# Mutating a minibinder against a DUF6314 domain

The surface this binder covers is made of β-strands and neighboring loops, where aromatic and aliphatic side chains lie among lysines and aspartates. It belongs to the DUF6314 domain-containing protein of Chishiuella changwenlii. All structures and binding outcomes here are computed rather than measured, and they may be mistaken.

Target sequence: MYTNKPILSFLLGDWTIYREIYSDELLSGQAEGYVTFEESESNSLSYTEKGETYFFDIKKLIPFQKKFLYEFSLDTLTVYFADGVDNGKIYQHYALEDFQNKKVESSEKHFCGNDIYQSYYVIKSDEEFFMKTIINGPKKNFIIDTLFEKVI

Starting minibinder, 72 residues: MLRPVTLLEHRVLFYPDKGAIFVAVNVEDEDGNVHYGEFELDKELSTDDDKVLAYAERKLVEEHGFEVVGYN

Here is the predicted structure of the unmutated complex.
């Protein structure tokens, strides 16, 4: 039997992130940043990320900051936007049973635009996980790889 | 009719969840209410802050009916 408490406890806290951005399968940028997961309400975590991405073709650092709400149910994780114009809308949805296999993939979802977003988590250790985001649309094809390392 | 606003701040940000660069703005109307906007921005445009600002002001007109008449 799997519950959401081990996953919530695993995520809770502070993480450094390292990110690689691939555009049309070519590495186009690299990032460093910081992520916090804080308890928000029962079975929820507030996610905050910030940092900077260096884009090779324009040779410029562009900052990023984003907030999400992670809401855990018995067998699912739903990630909501928690800032910007999409605040309160669902971003991603996961079945938690796959965490025991160290890989959790999002179900396919639809956004208001023509872009399709998919992501998954891979648990590497007690203090390290990987997240891959795949974005496919008429004008963009991105893969964003993010390595999370726990801050002790 | 366009509503006059004061541009309080703008920021150029990468949104990893959308794979795109945006300009985000806060503006204040004549009644003191603050409004938020964000507009997708071509990567090439992001290197020139004057052009970013002009783009954001145009988008505020087009999408919100706001005319920037001052800066803070």
């Amino acid at each position: 039997m799997y519950t959401n408490k081990p996953i919530l406890s695993f995520l809770l806290g502070d993480w450094t992130i390292y990110r690689e951005i691939y555009s049309d399968e070519l590495l186009s940028g690299q990032a460093e940043g910081y992520v916090t997961f804080e308890e928000s309400e029962s079975n929820s975590l507030s996610y905050t990320e910030k940092g900077e991405t260096y884009f090779f073709d324009i040779k410029k650092l562009i900052p990023f900051q984003k907030k999400f709400l992670y809401e855990f149910s018995l067998d699912t994780l739903t990630v909501y936007f928690a800032d910007g114009v999409d605040n309160g809308k669902i971003y991603q949805h996961y079945a938690l049973e796959d965490f025991q296999n160290k890989k959790v993939e999002s179900s396919e979802k639809h956004f208001c635009g023509n872009d399709i977003y998919q992501s998954y988590y891979v648990i590497k250790s007690d203090e390290e996980f990987f997240m891959k985001t795949i974005i496919n649309g008429p004008k963009k094809n991105f893969i964003i790889d993010t390595l999370f390392e726990k801050v002790i | 009719m366009l509503r006059p606003v004061t541009l309080l701040e703008h920021r150029v940000l990468f949104y990893p969840d959308k794979g795109a660069i945006f300009v985000a703005v806060n503006v204040e109307d004549e009644d003191g209410n603050v409004h938020y906007g964000e507009f997708e921005l071509d990567k090439e445009l992001s290197t020139d802050d004057d052009k970013v600002l002009a783009y954001a002001e145009r988008k505020l007109v087009e999408e919100h009916g706001f005319e920037v008449v001052g800066y803070n």

Each variant is made from the incumbent, the best design so far, and compared with it. Mutations always refer to the binder.

## R11K

Should the R11K variant be expected to bind worse than the starting design?

No, it is predicted to bind about as well, so the starting design remains the incumbent. Position 11, in the binder's first strand, only grazes target Q65 as either arginine or lysine. The swap preserves both the positive charge and that marginal contact.

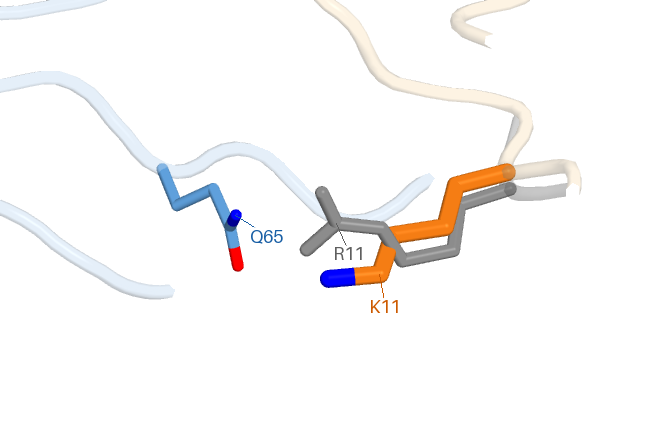
R11K beside target Q65, with the old side chain in gray, the new one in orange and the target residue in blue. These views use one predicted model apiece and draw its polar contacts as dashes; the text counts only contacts that most of the models share.

## E40W+K43L

Is E40W+K43L predicted to bind more tightly than the incumbent?

No; predicted binding is far weaker, and the variant is dropped. In the incumbent, E40 in the third strand forms a salt bridge with target K140. Binder K43, in the helix, pairs with target D57 and lies against F55 and I58. Neither hydrophobic replacement can form a salt bridge, which may explain why the variant cannot be placed reliably on the target. Either mutation could be responsible.

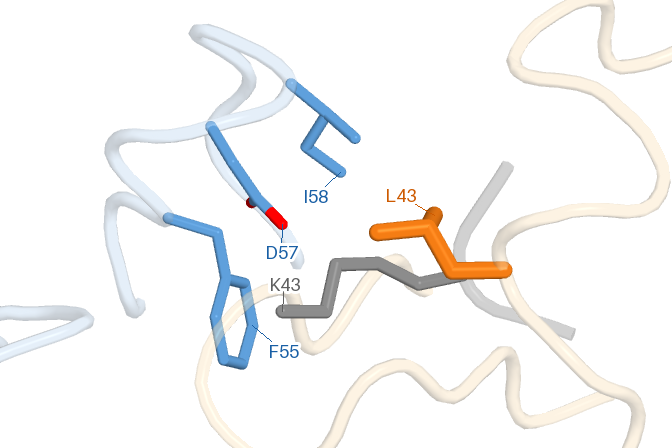
K43L laid onto the earlier design's pose, with target F55, D57 and I58.

## S46A+T47I

Would S46A+T47I be worth keeping for predicted binding?

Not especially; computed binding barely changes, and the incumbent stays. Helix position 46 hydrogen-bonds to target K60 through its backbone, which alanine can do as well as serine. Next door, isoleucine rests on target I58 just as threonine does.

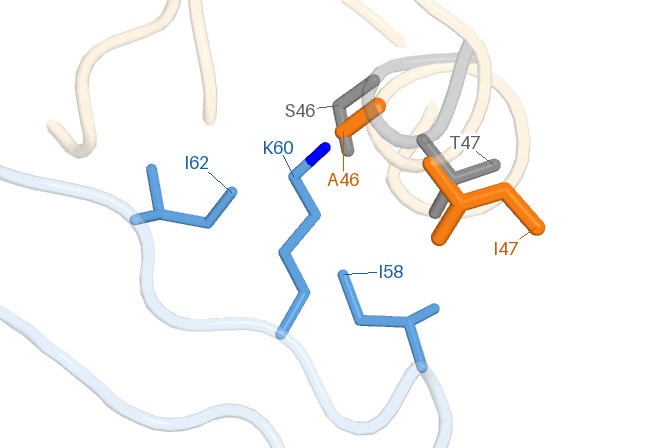
S46A+T47I with target I58, K60 and I62.

## D17Y

Is modelled binding worse or better with D17Y?

Neither; the prediction is about the same, and the mutation is not kept. Binder D17, in the loop after the first strand, touches target K66, F68 and Y91. Tyrosine retains these, reaches target F81 and hydrogen-bonds to K66. Elsewhere, binder F14 gains target T53 and binder K18 gains target Y117, while binder V12 and F14 leave target I62. The added contacts bring no net benefit.

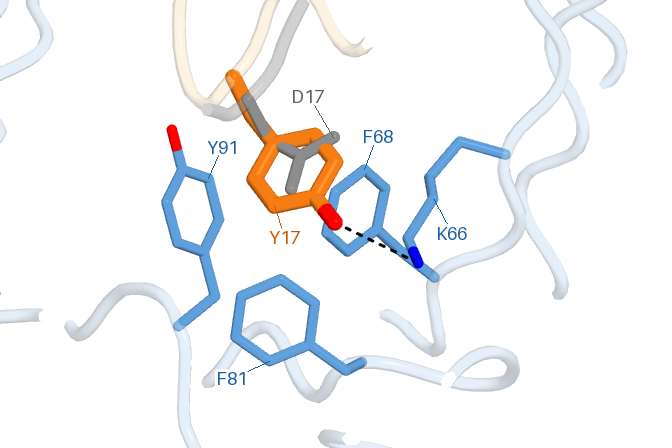
D17Y among target K66, F68, F81 and Y91.

## E38V

Should the E38V variant be expected to bind worse than the incumbent?

Yes, it is predicted to bind far worse and is discarded. Binder E38, in the third strand, lies against target V85, whereas the valine variant has no dependable bound arrangement. A hydrophobic neighbor might seem to suit valine, so this contact alone does not explain the loss. Glutamate's length or polarity may matter.

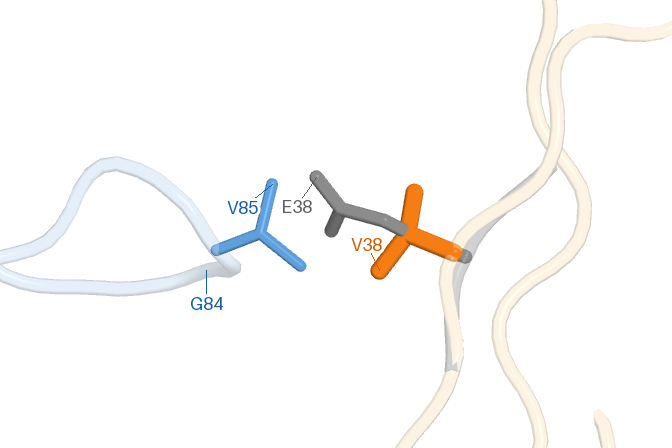
E38V laid onto the earlier design's pose, with target G84 and V85.

## D17S

Is D17S predicted to bind more tightly than the incumbent?

Yes, tighter binding is predicted, and this variant becomes the incumbent. Serine gives up aspartate's contact with target K66, stays against F68 and Y91, and adds a backbone hydrogen bond to Y91. Binder F14, Y15 and K18 gain contacts with target T53, K66 and F81 respectively, while binder V12 and F14 leave target I62. A small, uncharged residue may let the loop settle more comfortably against this aromatic patch.

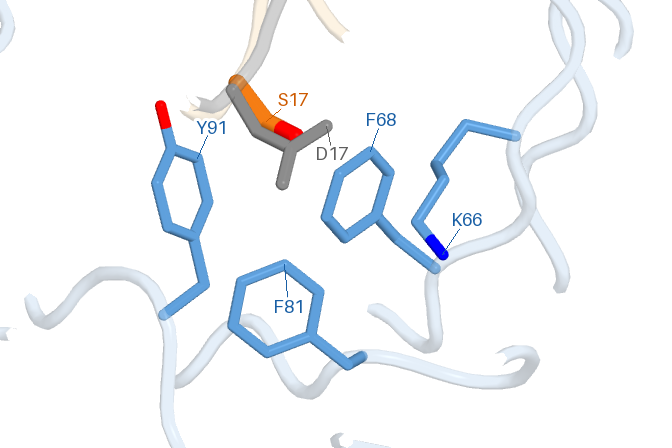
D17S among target K66, F68, F81 and Y91.

## R11K+S17T+K18T

Would R11K+S17T+K18T be worth adopting for predicted binding?

No, computed binding declines, so the D17S design stays. In its loop, K18 touches target F81, forms a salt bridge with D86 and makes a backbone hydrogen bond to K140. Threonine trades all of these for contact with target Y117. Binder T17 reaches target F81 but loses the bond to Y91, and binder K11 still just brushes target Q65. The lost salt bridge is a plausible cause, though this variant cannot separate the mutations.

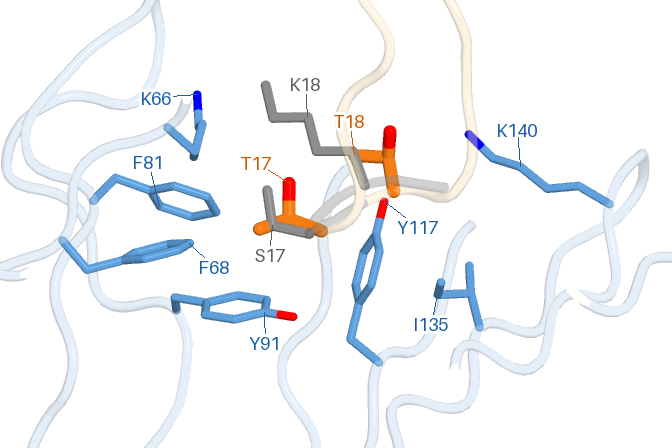
S17T+K18T with nearby target residues, including F68, F81, Y91, Y117 and K140.

## K18H

Is modelled binding worse or better with K18H?

Neither; it is essentially unchanged in the prediction, and the incumbent holds. Histidine keeps lysine's contact with target F81 and its backbone bond to K140, and replaces the salt bridge to D86 with a hydrogen bond. It also gains a backbone bond to target Y117, while binder S17 gains target F81 and loses its bond to Y91. A hydrogen-bonding partner for target D86 appears to be enough.

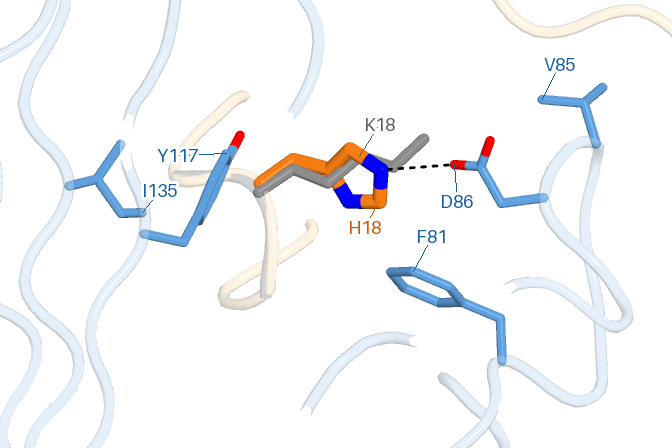
K18H with target F81, V85, D86, Y117 and I135.

## G37L+S46A

Should G37L+S46A be expected to bind worse than the incumbent?

No, predicted binding is about the same, and neither mutation is carried forward. Position 37, in the binder's third strand, makes no consistent contact with the target as glycine or leucine. Alanine at 46 again preserves the backbone bond to target K60.

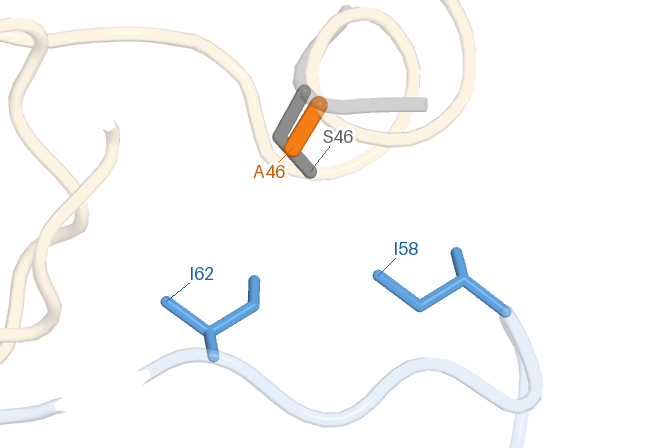
S46A near target I58 and I62.

## R11A+I21L

Is R11A+I21L predicted to bind more tightly than the incumbent?

No; modelled binding is weaker, and the pair is set aside. Alanine at 11 loses the faint contact with target Q65. In the binder's second strand, leucine at 21 meets target F55 and I62 as isoleucine does, and binder V12 and L13 even gain contacts with target I62 and Q65 respectively. These contacts do not clearly explain the decline or show which mutation causes it.

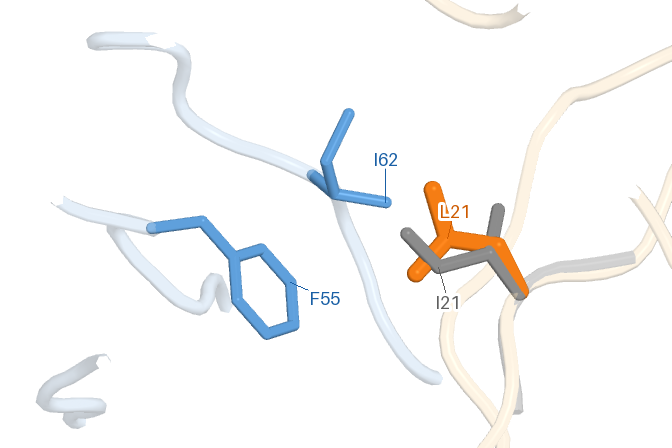
Binder mutation I21L against target F55 and I62.

## S17M+E38L+E44I

Would S17M+E38L+E44I be worth keeping for predicted binding?

No, computed binding declines steeply, and the incumbent stays. Binder E38 sits near target D86, and binder E44, in the helix, near target D57, so removing these like charges might seem helpful. Yet no trustworthy complex emerges. The result echoes E38V, suggesting that losing E38 contributes, although methionine might also crowd target F68 and Y91 where serine fits.

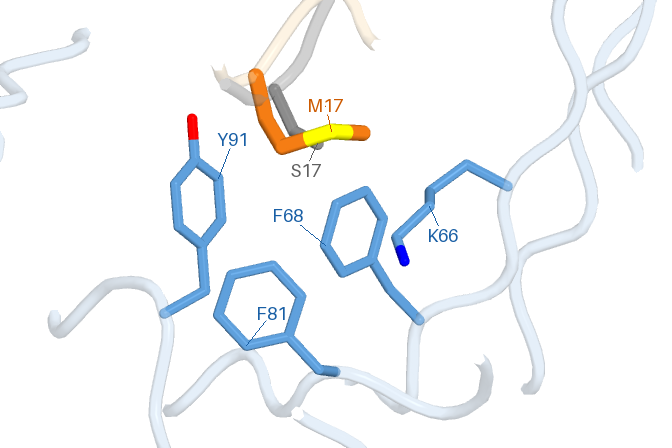
S17M with target K66, F68, F81 and Y91.

## K18T

Is modelled binding worse or better with K18T alone?

It is predicted to be worse, so lysine stays. Threonine again touches target Y117 while giving up F81, the salt bridge with D86 and the backbone bond to K140. Since histidine is tolerated here, the likely problem is that short, branched threonine cannot reach target D86 and F81, more than that it lacks a charge.

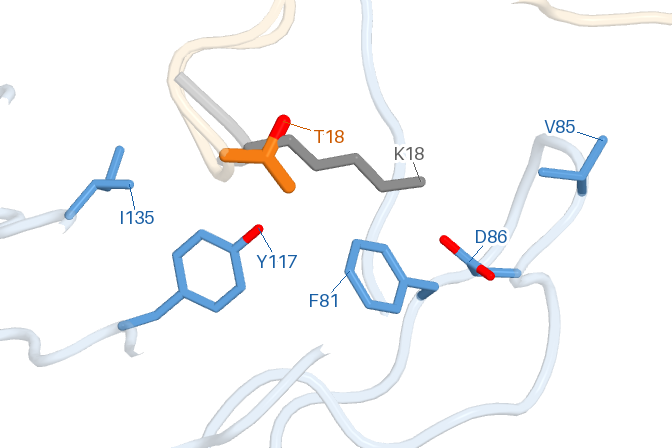
K18T with target F81, V85, D86, Y117 and I135.

## R11K on the D17S design

Should R11K be expected to weaken binding now that the incumbent carries S17?

No, the prediction is again about level, and arginine is retained. Either side chain only skims target Q65. Binder L13 picks up a contact with that same glutamine, to no evident benefit.

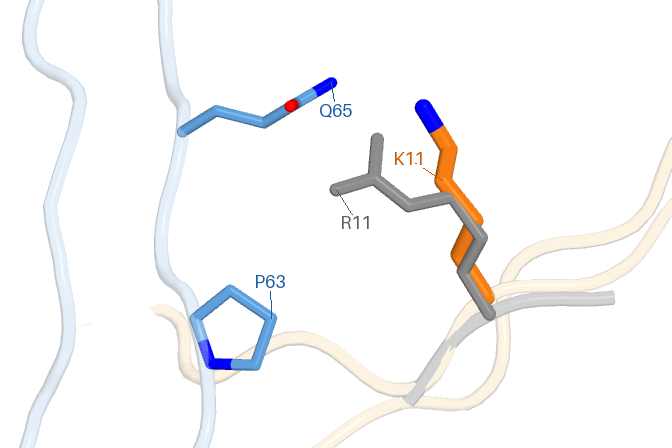
R11K near target P63 and Q65.

## K18R+E38M

Is K18R+E38M predicted to bind more tightly than the incumbent?

No; computed binding is far weaker, and the variant is dropped. Its position on the target is too uncertain to assign contacts. Arginine could in principle preserve lysine's salt bridge with target D86, whereas methionine removes the binder's carboxylate beside target V85. The E38V result makes E38M the likelier cause, but K18R is not tested alone.

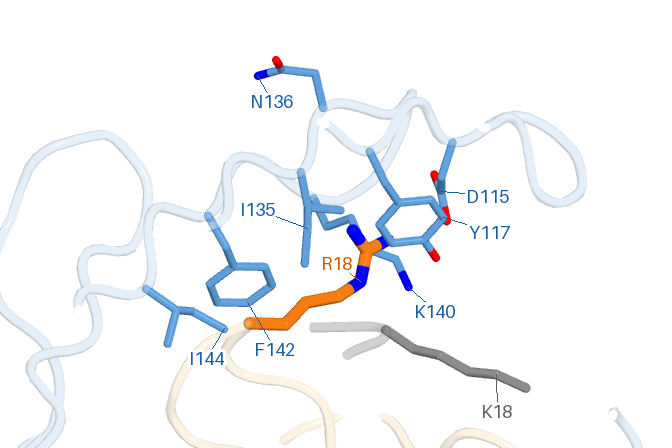
K18R laid onto the earlier design's pose, with target residues including D115, Y117, I135, K140 and F142.

## I21V+Y36H

Would I21V+Y36H be worth adopting for predicted binding?

Yes, modelled binding improves, and both mutations join D17S in the incumbent. Valine at binder position 21 still meets target F55 and I62, with a smaller side chain that keeps isoleucine's branching next to the backbone. In the third strand, histidine at 36 retains tyrosine's contact with target G84 but not V85. Binder T47 also leaves target I58. Smaller side chains may ease the fit, but the contacts offer no clear explanation, and neither mutation can be credited alone.

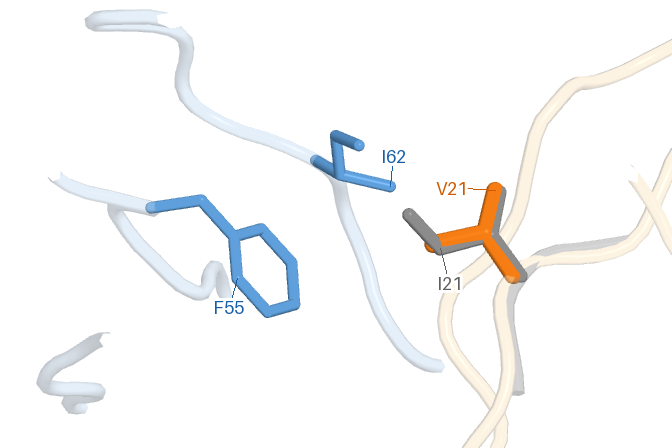
Binder mutation I21V against target F55 and I62.

## S17T+E38D+K43D

Is modelled binding worse or better with S17T+E38D+K43D?

It is predicted to be far worse, and the incumbent stands. Aspartate at 43 loses lysine's packing against target F55 and I58 and puts a negative charge beside D57, its former salt-bridge partner. Binder D38 still touches target V85 and hydrogen-bonds to its backbone, while binder T17 gains target F81 but loses the bond to Y91. Charge repulsion is a natural explanation, though shortening E38 or changing S17 could also contribute.

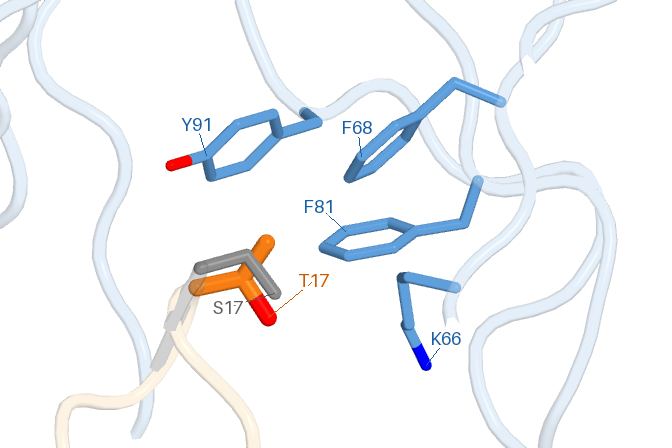
S17T among target K66, F68, F81 and Y91.

## P16A+K18H+E44W

Should P16A+K18H+E44W be expected to bind worse than the incumbent?

No, it is predicted to bind better, and all three mutations are kept. Tryptophan at 44 removes a negative charge near target D57 and lays a broad ring against D57 and I58. In the loop, alanine at 16 exchanges proline's contacts with target R19 and F64 for I144, which binder F14 now also reaches. Binder H18 again hydrogen-bonds to target D86, while binder S17 gains target F81 and loses its bond to Y91. Because K18H alone makes little difference on an earlier incumbent, the gain may come from P16A, E44W or the combination.

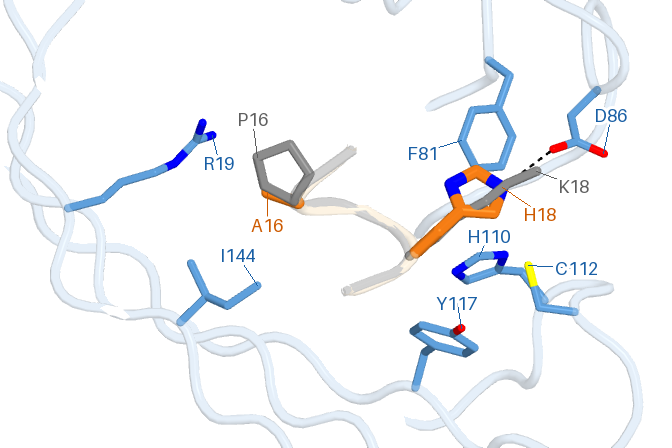
P16A+K18H with target residues including R19, F81, D86, Y117 and I144.

## The resulting design

The best design overall carries P16A+D17S+K18H+I21V+Y36H+E44W. It is predicted to bind far better than the starting design, and its interface is modelled with confidence.

Final sequence: MLRPVTLLEHRVLFYASHGAVFVAVNVEDEDGNVHHGEFELDKWLSTDDDKVLAYAERKLVEEHGFEVVGYN

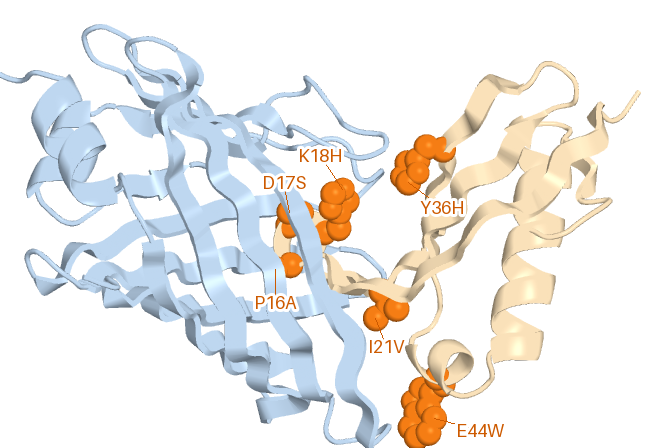
The whole final complex, with the target in pale blue, the binder in pale orange and the side chains that differ from the start as orange spheres.

## What this target wants from a binder

In the modelled complex, the binder's first strand supplies a hydrophobic core. Binder F14 shares a backbone hydrogen bond with target P63 and rests on target I21, F55 and I144, while binder L13 covers target P63 and F64. Neither is mutated, so their importance is inferred from structure alone.

In the binder's loop, the predictions favor small, neutral serine at 17 against target F68 and Y91, and lysine or histidine at 18 to reach target D86 and F81. They also favor binder V21 with H36, and A16 with H18 and W44, although these gains are seen only in groups. Lysine at 11, leucine at 37, alanine at 46 and isoleucine at 47 make little difference.

The predictions most strongly favor retaining binder E38 beside target V85, whose backbone it hydrogen-bonds to in the final design. They also support an acidic residue at 40 facing target K140 and a long, basic one at 43 across target F55, D57 and I58, though neither position is tested alone. The changes to avoid are threonine at 18, hydrophobic replacements for E38, and combinations that remove or reverse the charges at 40 and 43.